Biochemist: The target is the twitching motility protein PilT from Nostocales: MGIIDAIQGNRVYLDTNIWIYALEGYPEYFQDLTQLFQRITQGDLTAVTSELSLAEALVKPFQNQNLRQQQIYKQFISNSKNLSVISISRDILIEASQLRANVNIKLPDAIHAATAKLTLCSTFLTNDKRFQSVPNISVVLLSQTYSP

The starting minibinder is: DDKKELAKEALEEIKDFLKKGGKKLDRDVVYPGFQDFLLVLFVISDDDDDDAKKFFRKELRDIKKEIEKLAKDDKKVFKKAIKELEKALD

Predicted complex (target, then binder):
């Protein structure tokens, strides 16, 4: 089954690697991510991510002096009709600290999880298995929905 | 604006990629052609401009012609992508 069948509810959190796979055009995820973003753009799904995703994605294009990829990330990881890019607030940082007290995840991952929790995302889309240990988040692993 | 400029550049890169056969798939290498389809999808879906949609429909017809020249496995992937772009234009 594809990624669409695995997503529960109508609000999905996208972690940084989802953006990298989509906006750098990874072939193995192309079909699934095309379907995902089509549903977001049509309004069938609302997507949420963090400004942290932009910061993490920009590192490689900055290192490689790839101005086009820098512009792509800046332009497409931004607030739009069905996509919310959430600032890292004090409340998110406090929630991330509480998650780290109970779950063995690093601070950046905890910020993603906290953002998804505080924005009431029904699904957390990632390829990092460590998010499966976070309580009260429905994690979908992109690699487990891949259709060769 | 900047998104539309990126989408127009993406359409040209898709055409160039497809004319070269579109078969240079390496799992460790990012392919501009795949990135470019998603960029066009974002712009088409976010744009309420009927003239822009008409322009993209015309460009998609040319791209479909080039997709038919691809090897079987690549053709299948890009046909699915073009179908999603056509849905966004409705």
């Amino acid at each position: 089954m594809g990624i669409i069948d695995a997503i529960q509810g109508n609000r999905v959190y996208l972690d940084t690697n989802i953006w990298i796979y989509a906006l750098e055009g990874y072939p193995e995820y192309f079909q699934d991510l095309t379907q995902l973003f089509q549903r977001i753009t049509q309004g069938d799904l609302t997507a949420v991510t963090s400004e942290l995703s932009l910061a993490e994605a920009l590192v490689k294009p900055f290192q490689n002096q790839n101005l086009r990829q820098q512009q792509i990330y800046k332009q497409f990881i931004s607030n739009s009709k069905n996509l919310s890019v959430i600032s890292i607030s004090r409340d998110i940082l406090i929630e991330a600290s509480q998650l780290r007290a109970n779950v063995n995840i690093k601070l950046p991952d905890a910020i993603h999880a906290a953002t998804a929790k505080l924005t009431l995302c029904s699904t957390f889309l990632t390829n990092d298995k460590r998010f499966q240990s976070v309580p009260n988040i429905s994690v979908v692993l992109l690699s487990q929905t891949y259709s060769p | 604006d900047d998104k539309k400029e990126l989408a127009k550049e993406a359409l040209e890169e898709i055409k160039d990629f497809l004319k070269k056969g579109g078969k240079k798939l390496d799992r460790d290498v990012v392919y501009p052609g795949f990135q470019d389809f998603l960029l066009v999808l974002f712009v088409i879906s976010d744009d309420d401009d009927d003239d822009a949609k008409k322009f993209f429909r015309k460009e998609l017809r040319d791209i479909k012609k080039e997709i038919e020249k691809l090897a079987k496995d690549d053709k299948k992937v890009f046909k699915k992508a073009i179908k999603e772009l056509e849905k966004a234009l409705d």

Structural biologist: All structures and effects here come from prediction, with no binding measured.

Biochemist: The first step changes binder Val30, which has no steady target contact, to Leu. Is complementarity predicted to improve?

Structural biologist: No, predicted binding is about the same, so the starting design remains our template. Leucine only grazes target Gly25, and binder Lys80 loses target Gln31.

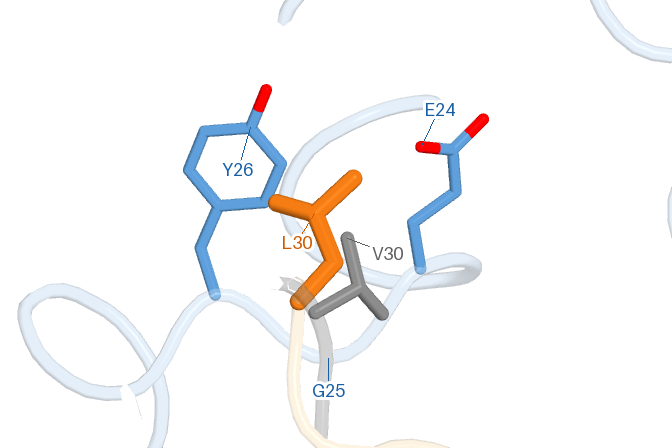
Val30 to Leu near target Glu24, Gly25 and Tyr26, with old side chain gray, new orange and target blue. Only one of the repeated predictions is pictured each time, with dashes for its possible hydrogen bonds; a bond that most other predictions lack is treated as absent in the text.

Biochemist: Next, Leu6 to Pro and Arg27 to Ser. Leu6 rests against target Gln71, Ile72, Gln75 and Phe76; Arg27 brushes target Glu28. What is the net effect?

Structural biologist: A predicted loss, with no reliable placement of the binder. Proline may disrupt the first helix, though the replacements aren't separated.

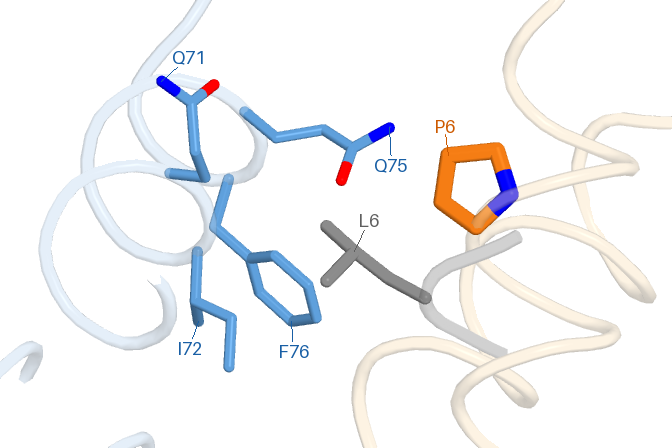
Leu6 to Pro beside target Gln71, Ile72, Gln75 and Phe76.

Biochemist: Tell me whether Phe37 to Leu with Ser45 to Asn gains or loses affinity. The originals touch target Phe30 and Thr41, respectively.

Structural biologist: It loses predicted affinity, and the docking becomes uncertain. Losing an aromatic partner for target Phe30 could contribute.

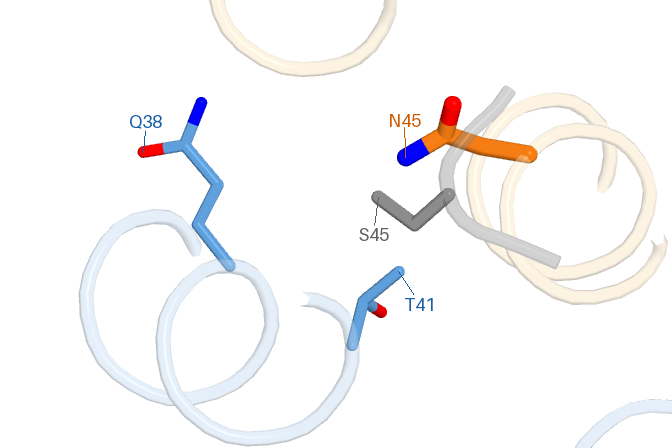
Ser45 to Asn near target Gln38 and Thr41.

Biochemist: What happens with Leu6 to Lys, Phe42 to Leu and Glu84 to Leu? Leu6 lies by target Ile72, Phe42 meets target Leu23, Phe37 and Phe76, and Glu84 meets target Thr34.

Structural biologist: Predicted binding goes down, leaving no dependable complex. One suspect is lysine's charge beside a hydrophobic patch.

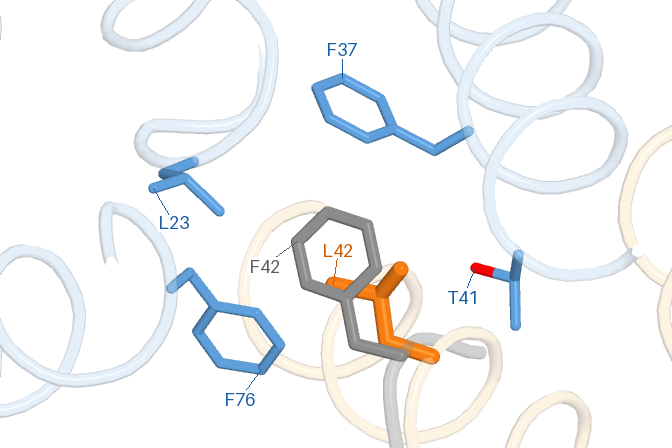
Phe42 to Leu among target Leu23, Phe37, Thr41 and Phe76.

Biochemist: Tyr31 touches target Pro27, and Val43 target Phe76. Does changing both to Leu improve the fit?

Structural biologist: No, modelled binding worsens and the arrangement is unresolved. Leucine's shape may suit one site poorly, but I can't say which.

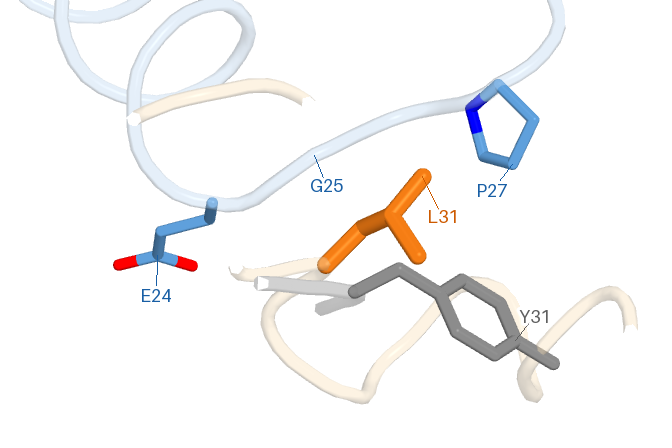
Tyr31 to Leu near target Glu24, Gly25 and Pro27.

Biochemist: Now Phe34 to Met, Leu39 to Val and Lys87 to Glu. On the target, Phe34 covers Gly25, Pro27 and Phe30, Leu39 meets Ile72 and Phe76, and Lys87 skims Gln38 and Gln42. The net effect?

Structural biologist: Essentially none is predicted, so the template stands. Methionine keeps Gly25 and Phe30, valine keeps both partners, and glutamate skims Gln38. Binder Gln35 adds target Ile72. The hydrophobic packing seems largely preserved.

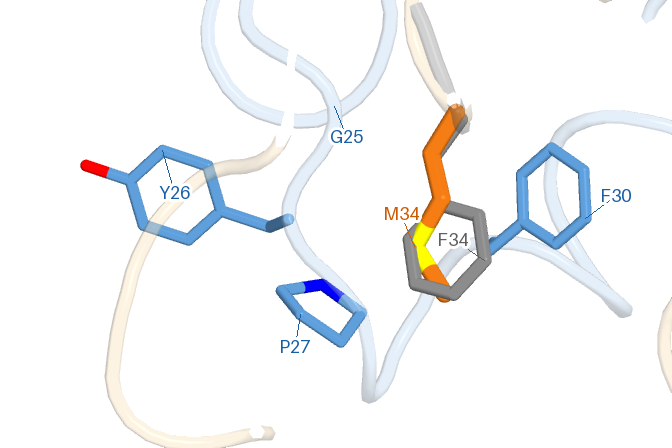
Phe34 to Met beside target Gly25, Pro27 and Phe30.

Biochemist: Lys80 contacts target Gln31, and Glu84 target Thr34. Do Lys80 to His and Glu84 to Asn gain or lose affinity?

Structural biologist: Neither, in the prediction, and we keep neither. Histidine hydrogen-bonds to target Gln35, while asparagine touches target Thr34 and Gln38. This polar edge appears to accept alternatives.

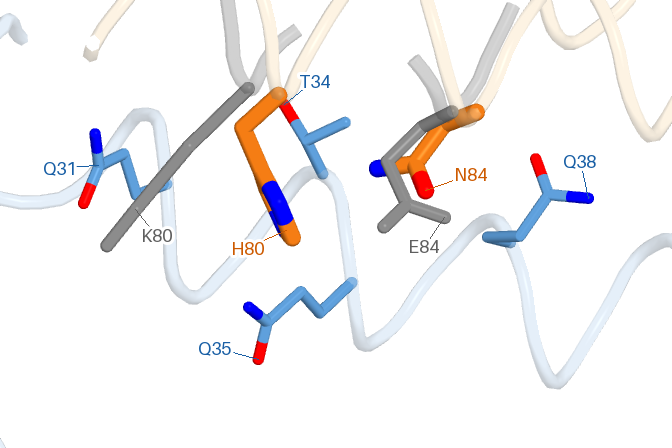
Lys80 to His and Glu84 to Asn near target Gln31, Thr34, Gln35 and Gln38.

Biochemist: What happens if Leu6, Phe34 and Leu39 all go to Tyr? Both leucines touch target Ile72 and Phe76, and Phe34 touches target Phe30.

Structural biologist: Binding is expected to fall, and no clear binding mode emerges. Extra bulk and hydroxyl groups may crowd these nonpolar contacts.

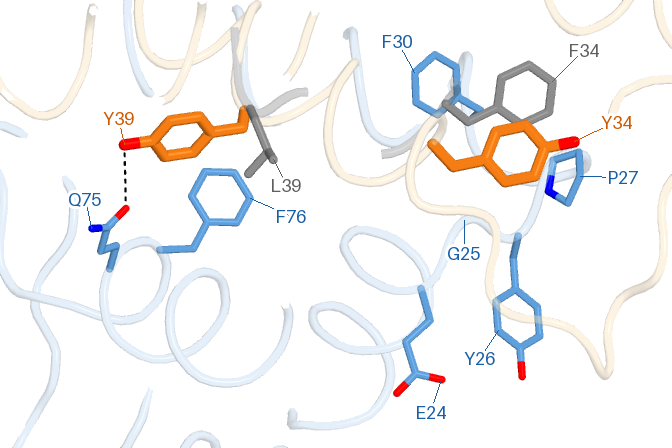
Phe34 to Tyr and Leu39 to Tyr near target Pro27, Phe30 and Phe76.

Biochemist: Does Tyr31 to Met alone improve complementarity? The tyrosine lies against target Pro27.

Structural biologist: Yes, predicted binding improves, and this becomes the template. Methionine spans target Gly25, Tyr26 and Pro27, and binder Arg27 now contacts Pro27 too. A flexible, unbranched chain probably follows this loop better than a ring or branched leucine.

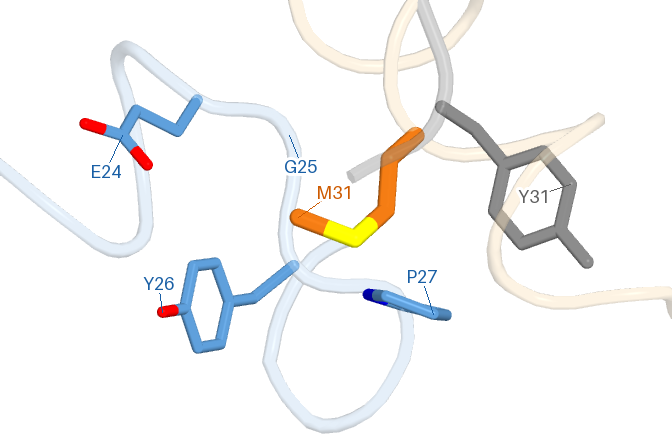
Tyr31 to Met beside target Gly25, Tyr26 and Pro27.

Biochemist: What is the net effect of Lys4 to Arg, Phe42 to Leu and Asp48 to Glu? Only Phe42 steadily contacts the target, at Leu23, Phe37 and Phe76.

Structural biologist: A predicted gain, and all three join the template. Leu42 keeps target Phe37 and Phe76, binder Leu38 picks up that Phe37, and Arg4 and Glu48 make no lasting contact. The smaller residue may let its neighbor settle, but credit is shared. Leu42 was probably not the problem in step four.

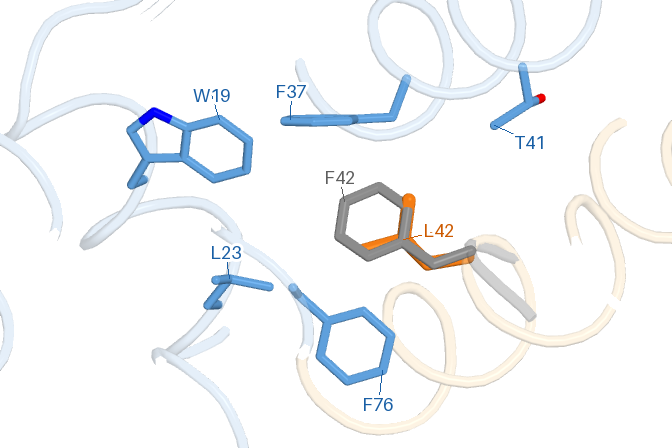
Phe42 to Leu among target Trp19, Leu23, Phe37 and Phe76.

Biochemist: Tell me how affinity responds to Leu6 to Tyr, Glu9 to Trp and Leu42 to Ile. Leu6 now just brushes target Arg68, Ile72 and Phe76, Glu9 salt-bridges Arg68, and Leu42 meets target Phe37 and Phe76.

Structural biologist: Predicted affinity drops sharply, without a trustworthy pose. Tryptophan cannot form that salt bridge, and isoleucine's branching near the backbone may fit poorly.

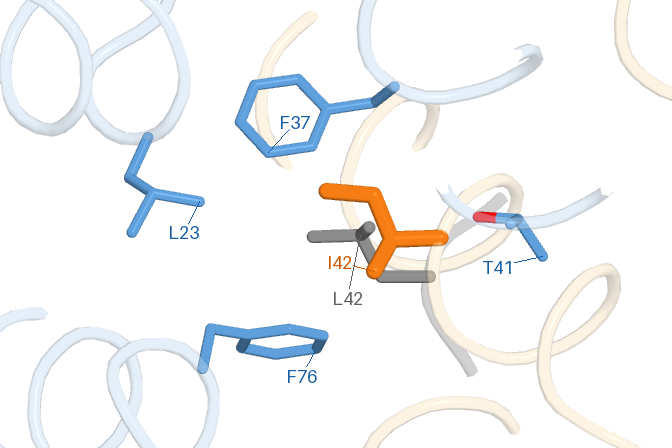
Leu42 to Ile among target Leu23, Phe37 and Phe76.

Biochemist: What happens with Phe34 to Met, Leu38 to Val and Val77 to Ala? Phe34 and Val77 both touch target Phe30, while Leu38 reaches target Ala22 and Phe37.

Structural biologist: Modelled binding falls steeply, and the binder's position is unclear. Met34 was tolerated earlier, so I suspect the two shortened side chains leave gaps.

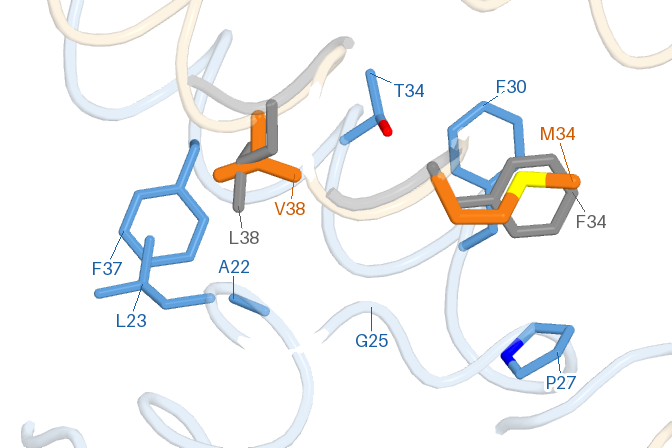
Leu38 to Val and Phe34 to Met near target Ala22, Phe30 and Phe37.

Biochemist: Do Asp36 to Trp, Leu41 to Pro and Lys87 to Arg improve the interface? Asp36 grazes target Arg68, Leu41 meets target Phe37 and Gln38, and Lys87 meets Gln38.

Structural biologist: No, predicted binding is far worse, with no convincing complex. Proline plausibly distorts the second helix, which supplies most of the interface.

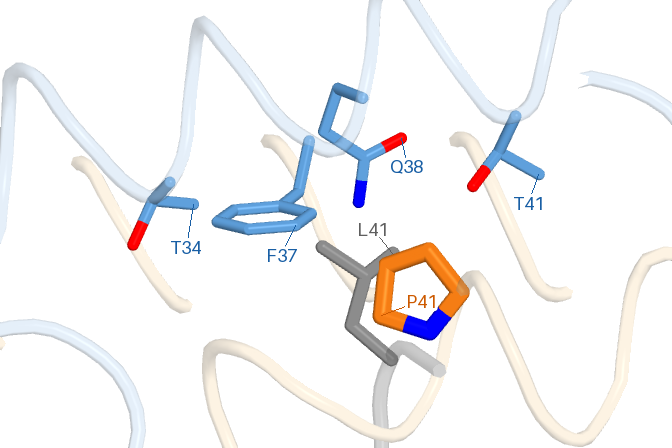
Leu41 to Pro beside target Thr34, Phe37 and Gln38.

Biochemist: What is the net effect of Leu6 to Arg, Leu38 to Val and Leu42 to Val? Leu6 lightly touches target Arg68, Ile72 and Phe76; the other two share target Phe37.

Structural biologist: A large predicted loss, and the docking is unreliable. The valines may be too short, and arginine could repel target Arg68.

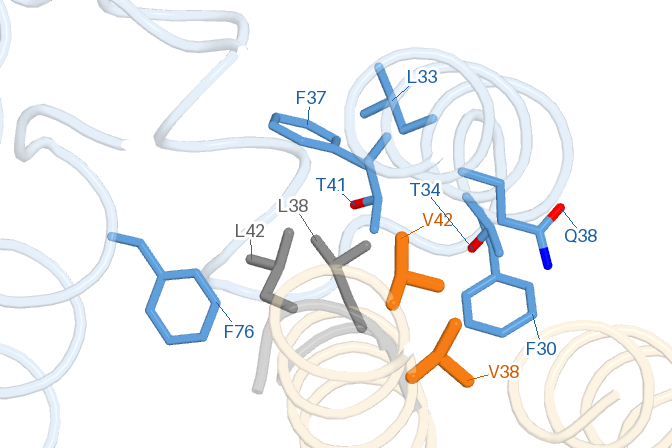
Leu38 to Val and Leu42 to Val near target Phe30, Phe37 and Phe76.

Biochemist: Next, Met31 to Tyr, Gln35 to Tyr and Leu38 to Gln. Met31 covers target Glu24 through Pro27, Gln35 hydrogen-bonds to target Gln69 and the Leu23 backbone, and Leu38 meets target Ala22 and Phe37. Is affinity gained or lost?

Structural biologist: Much is lost in the prediction, which settles on no firm pose. This undoes a helpful replacement, probably breaks hydrogen bonds, and puts a polar group against nonpolar residues.

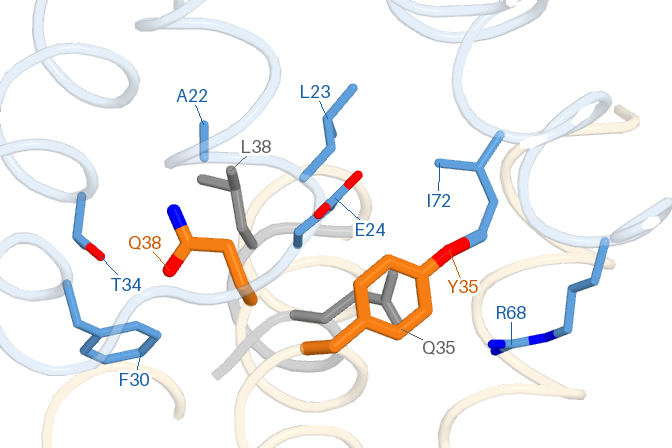
Gln35 to Tyr and Leu38 to Gln near target Ala22, Leu23 and Phe30.

Biochemist: What happens with Leu38 to Met and Lys80 to Gln? Leu38 contacts target Ala22 and Phe37; Lys80 currently has no steady partner.

Structural biologist: Predicted binding goes up, and both enter the template. Met38 keeps its partners and adds target Leu33, while Gln80 brushes target Gln31. Binder Leu41 gains target Thr34, and binder Glu84 gains target Gln35. Methionine may offer reach that valine lacks without glutamine's polarity, although its effect isn't isolated.

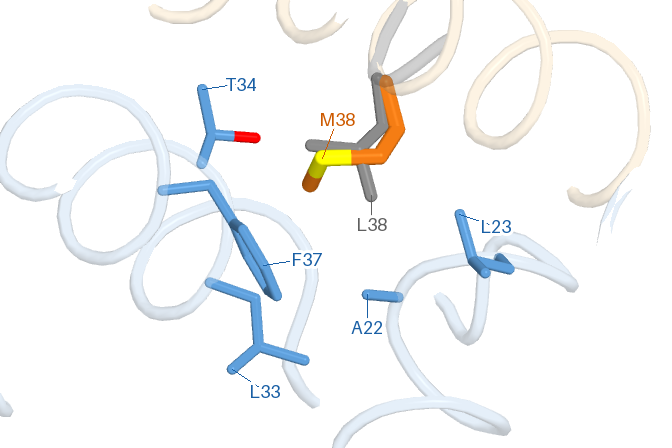
Leu38 to Met among target Ala22, Leu33 and Phe37.

Biochemist: Do Lys3 to Arg, Glu13 to Asp and Gly33 to Ala improve complementarity? Lys3 lies against target Gln75 and Phe76, Glu13 now only grazes target Arg68, and Gly33 has no regular contact.

Structural biologist: Yes, modelled binding improves, giving a new template. Arg3 keeps both partners, and Asp13 salt-bridges Arg68. Ala33 makes no steady contact but may stabilize its helix. Packing also shifts: binder Met38 and Leu41 leave target Phe37, and Met38 gains target Phe30. Any of the three could contribute.

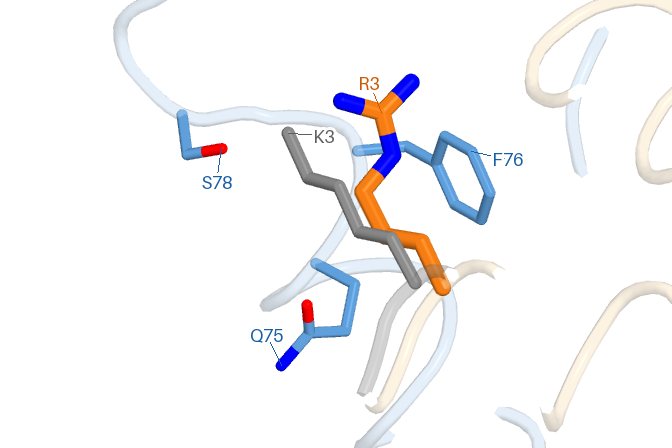
Lys3 to Arg beside target Gln75 and Phe76.

Biochemist: What is the net effect of Asp2 to Ile, Asp36 to Ser and Asp46 to Glu? Asp2 hydrogen-bonds to target Gln75, Asp36 salt-bridges target Arg68, and Asp46 skims target Thr41.

Structural biologist: No real change is predicted, so the template stays. Ile2 touches Gln75 without the hydrogen bond, Ser36 loses Arg68, and Glu46 skims target Thr41 and Ser80. Binder Glu9 and Asp13 may satisfy Arg68 well enough.

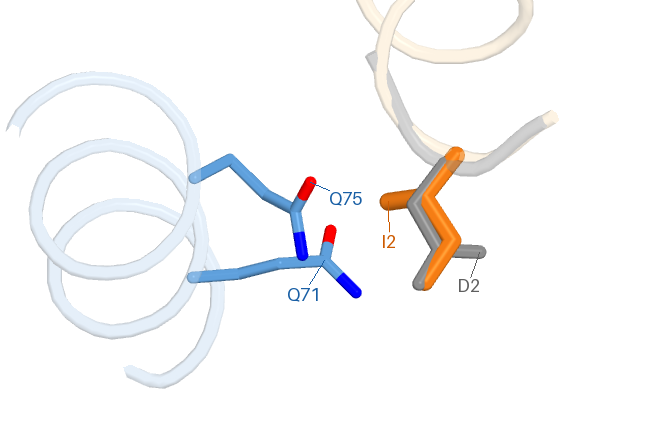
Asp2 to Ile near target Gln71 and Gln75.

Biochemist: Which design is best overall?

Structural biologist: The step seventeen template, with a confidently modelled interface and far better predicted binding than the start: DDRRELAKEALEDIKDFLKKGGKKLDRDVVMPAFQDFMLVLLVISDDEDDDAKKFFRKELRDIKKEIEKLAKDDKKVFKQAIKELEKALD

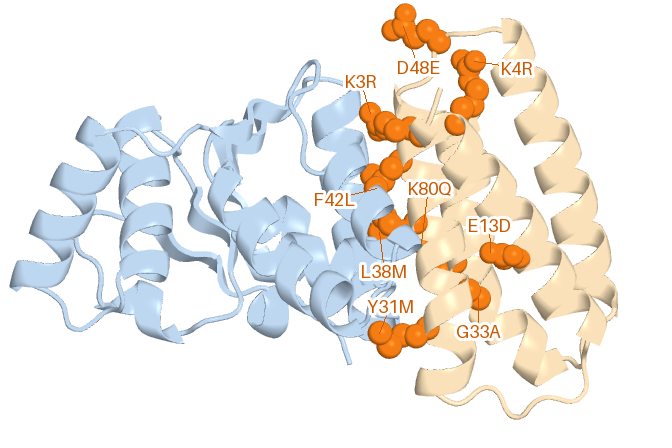
The final complex, with target pale blue, binder pale orange and changed side chains as orange spheres.

Biochemist: What does this target want from a binder?

Structural biologist: The predictions favor a hydrophobic face on the binder's second helix. Flexible Met31 follows target Gly25 through Pro27, and long, nonpolar Met38 reaches target Ala22 and Leu33. Binder Phe34 and Phe37 cover target Phe30, while Leu39, Leu42 and Val43 gather around target Phe76. Binder Leu6 adds packing against target Ile72.

Alongside that face, they favor Gln35 hydrogen-bonding to target Gln69 and the Leu23 backbone, and acids at binder positions 9 and 13 facing target Arg68. Positions 2, 30, 80 and 84 look more forgiving.

They argue against helical prolines, charged or bulky residues at 6, short or polar ones at 38, and valine or isoleucine at 42, though each warning rests on replacements made in combination.